Mutating a nanobody against a phosphopantetheinyl transferase

The target is phosphopantetheinyl transferase from Gemmatimonas aurantiaca: MHTLATLPRTLSPGHAHLYIVVIADWLPVALDVLQATISAEEQTRMRRFRQHADQERFLVAHGTLRLLLGRHLDREPVRLAFRTGARGKPWIATDTIGDAITEPPLHFNLAHAGGVVVIGIAERPLGVDVEMVPATTTAPDPGPAFDLTQQWVRHEALQKATGLGLGAEILEPQTLDATEASPPLRVVDISLASNLDPARPEQTYAASVAMDASLTTVCTFRLVALSHHP

The starting nanobody, numbered sequentially like the target: QVQLVESGGGLVQAGGTLKLSCAASGSTSSIFIMAWYRQAPGKQRELVASIFENGRIDYADSVKGRFTISKDNAENTLYLRMNSLKPEDTAVYYCKAISQSGNIFRSYWGQGTQVTVSS

Predicted complex (target, then binder):
């Protein structure tokens, strides 16, 4: 388990960092910090969710993302500006004078399922996905529910790594030339403990990262708000 | 390597039907996903439908119930049957394949086929 203070300070070349964020590890302990970390626009979006649990997940996911990105970029988390298309993959804006982004550019992606958030950060493009594995109470469904969920997650991570997904329109930096091959992607399955979320003690998860094939190593960290003893 | 060649586009009146084909050649046994995308003038390319190696099929909301994706594994040909066509379905339709070798995935695109739906 890691806090922000105990994390590695830099990304090693060829590495992707995955941060496992469990909502129960952050709330209520870090509520005030997370609320101060998200933007006013994000607070408005959060309040539109009808369910309290959805609001909590949004707060933890976006709050921890901003804390991590702010640390990597040496910038105030609340002041980070994101640029997105209608349904496109978000990325950090680089168009303000005197507000240069570090080179190489920082890429990120996030996903959530139940009380678990996965955040990927790297110097090359990546996509992450996580899903709760359904209970296997139905026969005669062939194949284990985990294997089917894992295949789904790989496919979603692949779609997210390219910035292309389901929807009417995706806006992003250009990679959509029909005559050019896209860069190859590496897919890595991520093992998550079944006792990860105390609110769902028997829930299993399937997770994967799809990333630019020049990234060869995935470093996984369980990020907690406070120091934790085994 | 995978090569993809689309065909079957054309001009059709609203409410009509078209069937697109995408013939795959080369290392076709490595194909993990095949999909149809479309790009309308002035818009970004968007996913229409996909079919996975395990038979799972996904559709964009805008085409559910009107379009059907299918694949003939013996012929390595992906199909898109488009019913109840609307003017907003007008676009260049592209076939995409994702091949797998170990944990490495590569995307391949076809050249596209034009579909025009008139009022």
């Amino acid at each position: 388990m890691h806090t922000l203070a105990t994390l590695p300070r830099t990304l090693s070349p060829g590495h992707a960092h995955l941060y496992i964020v469990v909502i129960a590890d952050w709330l209520p302990v870090a509520l005030d910090v997370l609320q101060a970390t998200i933007s006013a626009e994000e607070q408005t979006r959060m309040r539109r969710f009808r369910q309290h649990a959805d609001q909590e997940r949004f707060l933890v996911a976006h709050g921890t993302l901003r804390l991590l990105l702010g640390r990597h970029l040496d910038r105030e988390p609340v002041r980070l500006a994101f640029r997105t298309g209608a349904r496109g993959k978000p990325w950090i804006a680089t168009d303000t004078i005197g507000d240069a982004i570090t080179e190489p550019p920082l890429h990120f992606n996030l996903a959530h399922a139940g009380g678990v958030v996965v955040i990927g950060i790297a110097e090359r493009p990546l996509g992450v996905d996580v899903e709760m594995v359904p209970a296997t109470t139905t026969a005669p469904d062939p194949g284990p529910a985990f294997d089917l969920t894992q295949q789904w997650v790989r496919h979603e991570a692949l779609q997210k790594a390219t910035g292309l997904g389901l929807g009417a329109e995706i806006l992003e930096p250009q990679t959509l030339d029909a005559t050019e091959a896209s860069p190859p992607l590496r897919v890595v399955d991520i093992s998550l403990a079944s006792n990860l979320d105390p609110a769902r003690p028997e829930q299993t998860y399937a997770a994967s990262v799809a990333m630019d094939a020049s990234l060869t190593t995935v470093c996984t960290f369980r990020l907690v708000a406070l120091s934790h003893h085994p | 390597q995978v090569q993809l060649v689309e065909s079957g586009g054309g001009l059709v009146q609203a409410g009509g039907t078209l069937k697109l084909s995408c013939a795959a050649s080369g290392s076709t046994s490595s194909i993990f996903i095949m999909a149809w995308y479309r790009q309308a003038p002035g818009k970004q390319r968007e996913l229409v439908a996909s079919i996975f190696e395990n038979g799972r099929i996904d559709y964009a909301d805008s085409v559910k119930g009107r379009f059907t994706i299918s694949k003939d594994n013996a012929e390595n040909t992906l199909y898109l049957r488009m019913n109840s066509l609307k003017p907003e379905d007008t676009a260049v339709y592209y076939c995409k394949a994702i091949s797998q070798s170990g944990n490495i995935f590569r995307s391949y695109w076809g050249q596209g086929t034009q579909v025009t739906v008139s009022s």

All structures and outcomes here are computed rather than measured, with each effect judged by comparing how predicted interfaces score.

What does F32N/N103D do to the starting nanobody? The mutant is inferior by the score and is set aside. In CDR1, F32 rests against the target's helix residues H155 and L158, whereas the small, polar N32 finds no lasting partner. In CDR3, D103 keeps the backbone hydrogen bond to target V187 and adds a salt bridge to R186. The binder also moves, and CDR2 loses contacts with the helix, so these losses probably outweigh the new charge pair.

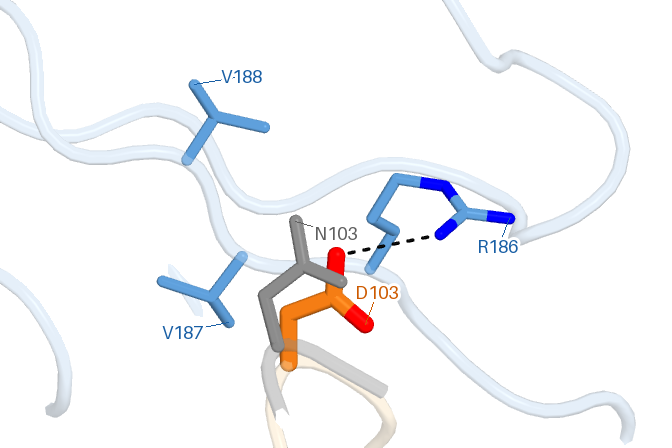
N103D beside target R186, V187 and V188, with the old side chain gray, the new one orange and the target blue. The close-ups each come from a single predicted structure, whose polar contacts are dashed; the description keeps to bonds found in a majority of the models.

What if N103D is paired with S107I? This mutant is superior and becomes the incumbent. The salt bridge forms again. Further along CDR3, S107 only grazed the target's loop, but I107 hydrogen-bonds through its backbone to S182 and lays its hydrophobic side chain on L158. The binder resettles, trading some helix contacts for others. Position 107 plausibly helps, though neither mutation is tested alone.

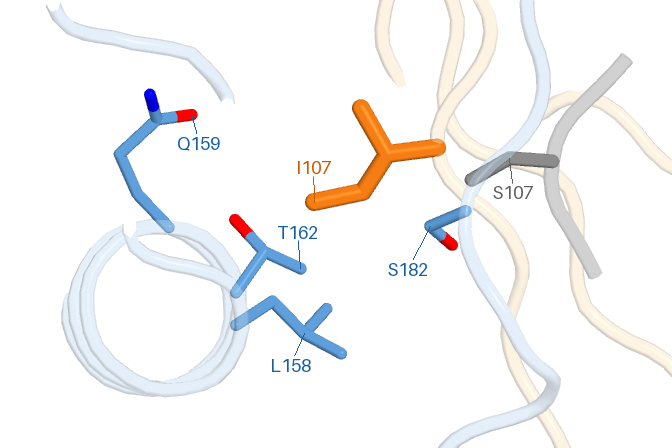
S107I with target L158, Q159, T162 and S182.

How does F52Y/R106T compare? By the score it is inferior, and the incumbent stays. In CDR2, F52 lies against target Q151 and W152, while Y52, with its added hydroxyl, retains only Q151. In CDR3, R106 touches target P184 and hydrogen-bonds to the backbone of S182, but the shorter threonine scarcely reaches that loop. Either loss could matter.

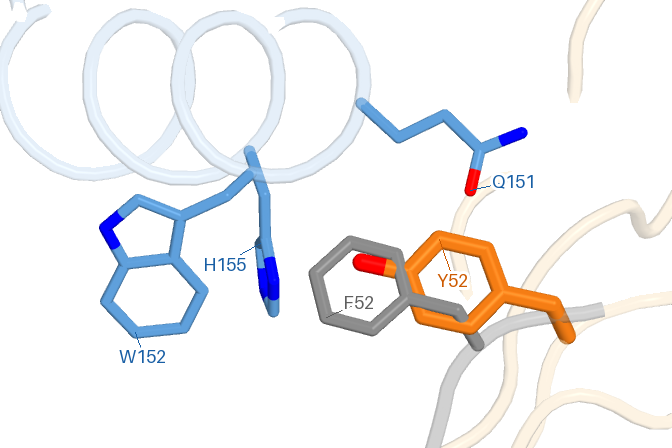
F52Y with target Q151, W152 and H155.

What comes of F32W/I33Y in CDR1? The result is superior, and both mutations are carried forward. F32 was down to touching target L158, whereas the broader W32 spans Q151, R154 and H155. Y33 keeps isoleucine's contact with H155 and adds a hydrogen bond to it. Together the larger rings seem to cover the helix more fully.

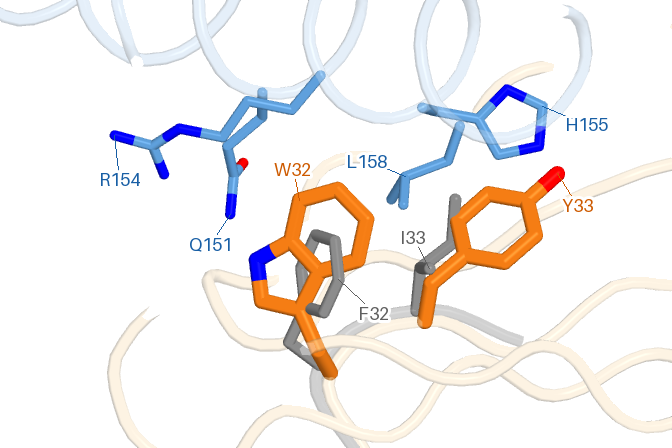
F32W and I33Y with target Q151, R154, H155 and L158.

Where does R56V/I107V stand? It scores as superior and takes over as the incumbent. In CDR2, R56 touched target L148 and W152 and hydrogen-bonded to the backbone of L148, while V56 makes only glancing contact. V107 keeps the bonds to target S182 and leans on T162 instead of L158. Valine may fit there more comfortably, but the contacts do not really explain the gain.

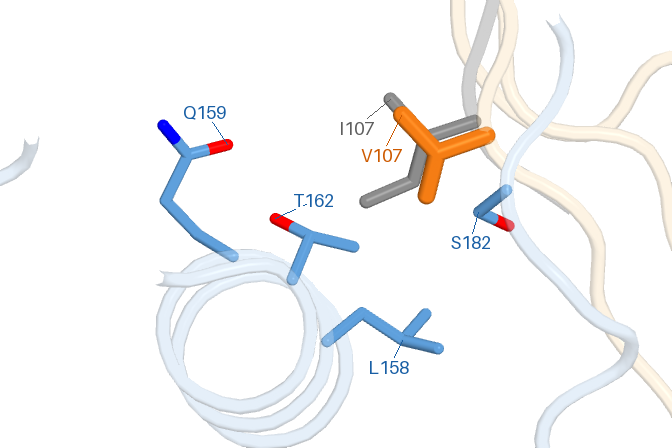
I107V with target L158, Q159, T162 and S182.

What about F52Y/I104E? This mutant is far inferior and is dropped. F52 by now meets target Q151, W152 and H155, and tyrosine again keeps only Q151. In CDR3, I104 lies across target P184 and R186. Glutamate might be expected to pair with that arginine, yet it touches only P184, and the binder's D103 loses its backbone bond to V187. A hydrophobic side chain at 104 may help seat this stretch on the target's strand.

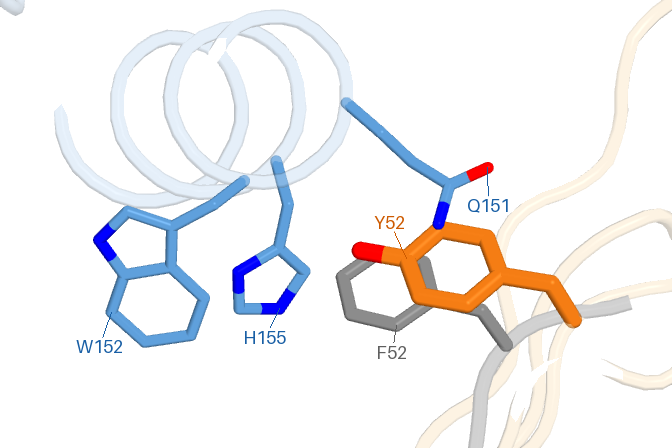
F52Y with target Q151, W152 and H155.

How does F52N/Y108V fare? It is inferior by a wide margin, so nothing is kept. In CDR3, valine touches target A181 just as tyrosine did. N52, however, merely brushes Q151, and the binder's W32 comes away from R154 and H155 while its N54 loses a hydrogen bond to Q151. The missing ring at 52 is the likelier cause, perhaps because it also supports its neighbors.

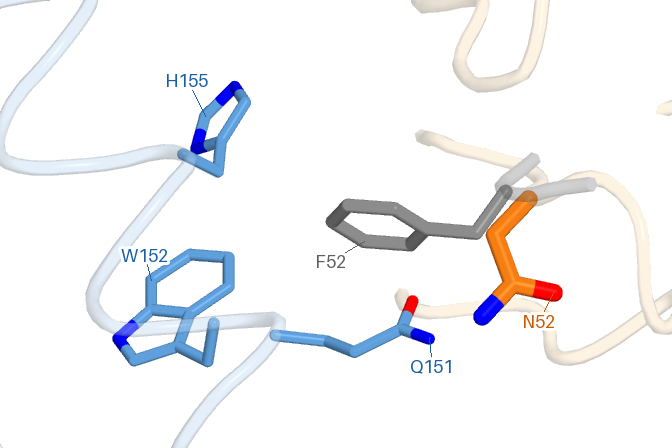
F52N with target Q151, W152 and H155.

What happens with Y33S/F52Y? The score finds it far inferior to the incumbent. Serine has a hydroxyl but lacks tyrosine's reach, and it gives up the hydrogen bond and nearly all contact with target H155. This time Y52 holds W152 and H155 but loses Q151. New contacts with target L148 and T179 apparently cannot make up for the thinner cover on the helix.

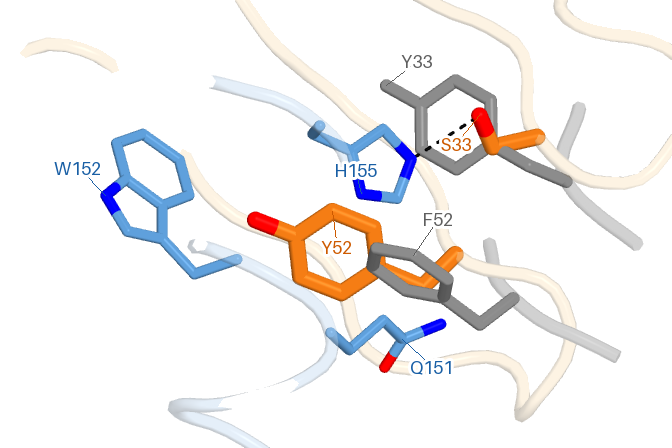
F52Y and Y33S with target Q151, W152 and H155.

What does F105V/V107L do in CDR3? It is far inferior, and the incumbent stands. Like phenylalanine, V105 touches target L158 and V187 and bonds to the backbone of L185, but it has less bulk to fill the space between helix and strand. L107 keeps the bonds to S182 and loses T162. The binder's I104 also leaves P184 and R186, and its K96 loses a hydrogen bond to H155, suggesting that the whole loop sits less well.

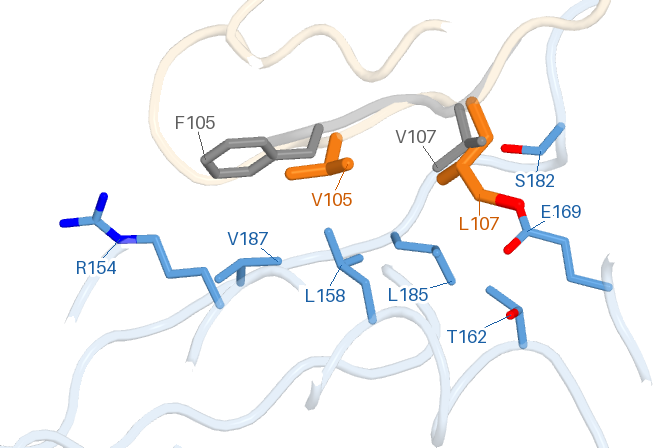
F105V and V107L with target R154, L158, T162, E169, S182, L185 and V187.

And R106Q/V107T? The score is about level, so the incumbent is retained. Q106 exchanges arginine's contact with target P184 for one with A181 and a hydrogen bond to the backbone of S182. T107, shaped like valine but polar, keeps a backbone bond to S182 and loses T162. Gains and losses elsewhere seem to balance too, so these two positions appear to allow some variation.

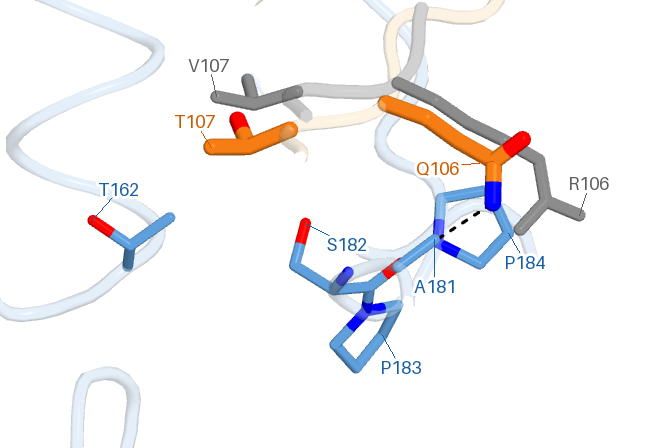
V107T and R106Q with target T162, A181, S182, P183 and P184.

How does D103Y/F105L turn out? It is far inferior and is discarded. Tyrosine removes the charge that paired with target R186, and leucine replaces the ring that lay against L158 and V187. The prediction cannot place this binder reliably, so there are no new contacts to read, and neither mutation can be singled out.

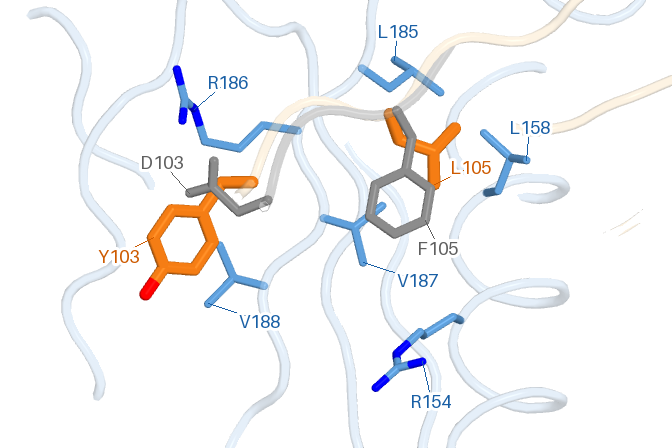
F105L and D103Y with target R154, L158, L185, R186, V187 and V188.

What is the effect of Y33G/F52M? By the score, the mutant falls far below the incumbent. Glycine has no side chain to offer target H155, so both tyrosine's contact and its hydrogen bond disappear. The flexible M52 reaches H155 but leaves Q151 and W152. Removing both rings probably leaves too little surface against the helix.

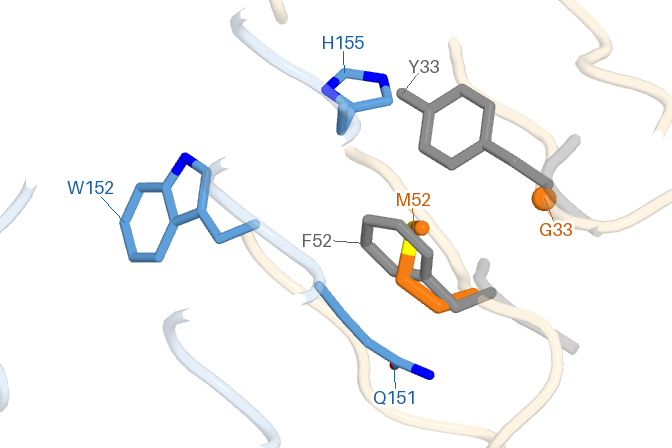
F52M and Y33G with target Q151, W152 and H155.

What follows from W32M/I104K? The outcome is far inferior, and neither mutation survives. The modelled arrangement is too uncertain to show contacts. We can only infer that methionine covers target Q151, R154 and H155 less well than tryptophan, or that lysine, replacing isoleucine on P184 and R186, is repelled by that arginine.

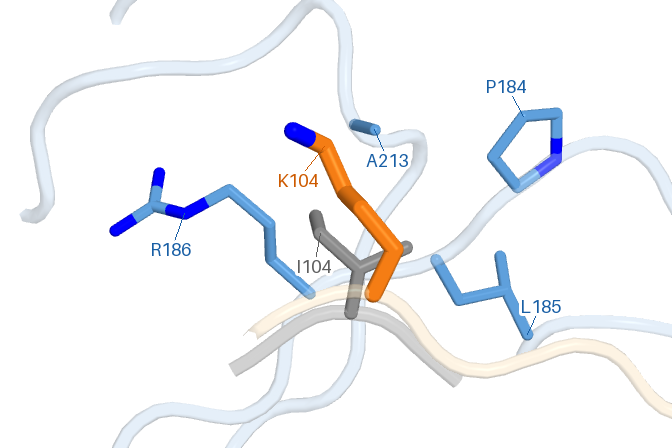
I104K with target P184, L185, R186 and A213.

Where does F52M/D103L land? It too is far inferior, leaving the incumbent in place. Here M52 keeps target Q151 and W152 but loses H155, and the binder's W32 slips off R154. L103 preserves the backbone bond to V187 but, being uncharged, cannot form the salt bridge to R186. Helix and strand each lose contacts, and both may contribute.

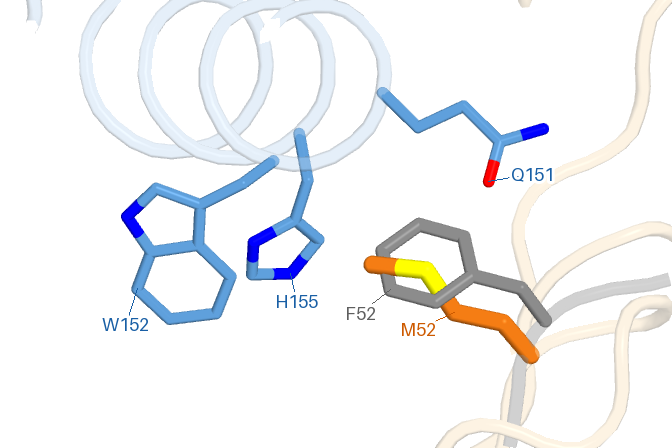
F52M with target Q151, W152 and H155.

What does V56R/F105Y bring? The mutant is inferior by the score and is not adopted. R56 regains target W152 and the hydrogen bond to L148, while Y105 keeps phenylalanine's contacts with L158, V187 and L185. The contacts do not account for the decline. A hydroxyl may sit poorly among hydrophobic neighbors, or arginine may carry a cost, which would agree with the earlier gain when it was removed.

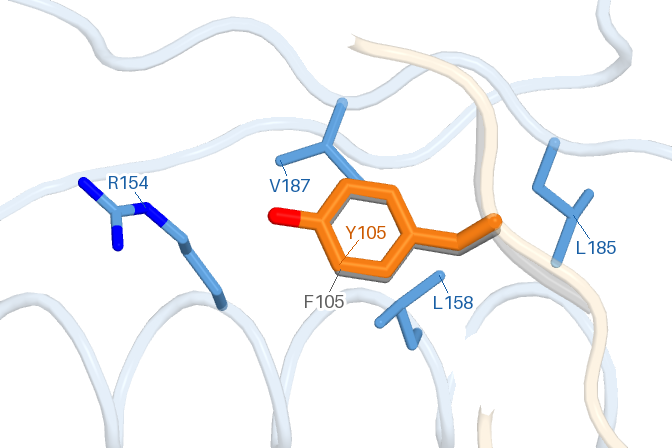
F105Y with target R154, L158, L185 and V187.

The best design overall carries F32W/I33Y/R56V/N103D/S107V. It is far superior to the start by the score, and its interface is predicted with confidence: QVQLVESGGGLVQAGGTLKLSCAASGSTSSIWYMAWYRQAPGKQRELVASIFENGVIDYADSVKGRFTISKDNAENTLYLRMNSLKPEDTAVYYCKAISQSGDIFRVYWGQGTQVTVSS

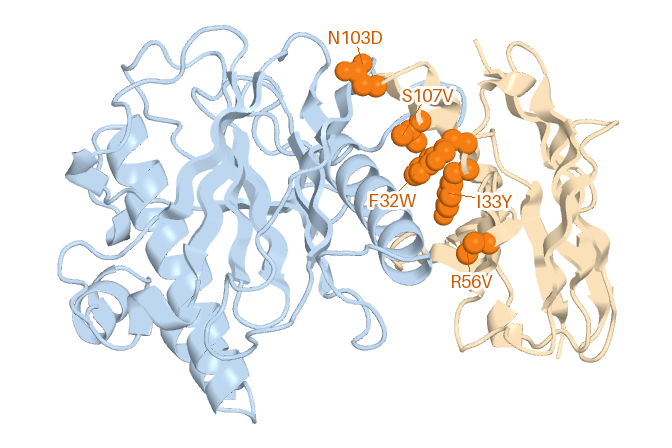
The final complex, with the target pale blue, the binder pale orange and side chains that differ from the start as orange spheres.

What, then, does this target want from a binder? Against its helix, from Q151 to H155, the predictions favor three aromatic side chains: tryptophan at binder position 32, tyrosine at 33 and phenylalanine at 52. Along its strand and the adjoining loop, they favor a CDR3 that hydrogen-bonds by its backbone to S182, L185 and V187. That CDR3 carries aspartate at 103 opposite R186, isoleucine at 104 across P184 and R186, phenylalanine at 105 between L158 and V187, and a compact residue such as valine at 107. Position 106 tolerates glutamine alongside threonine at 107, and 56 needs little contact.

The predictions argue against shrinking the aromatic rings, turning F52 or F105 into tyrosine, putting a charge at 104 or making 103 hydrophobic. Because the mutations came in pairs, these preferences are inferences, and whether any of the designs really binds remains unknown.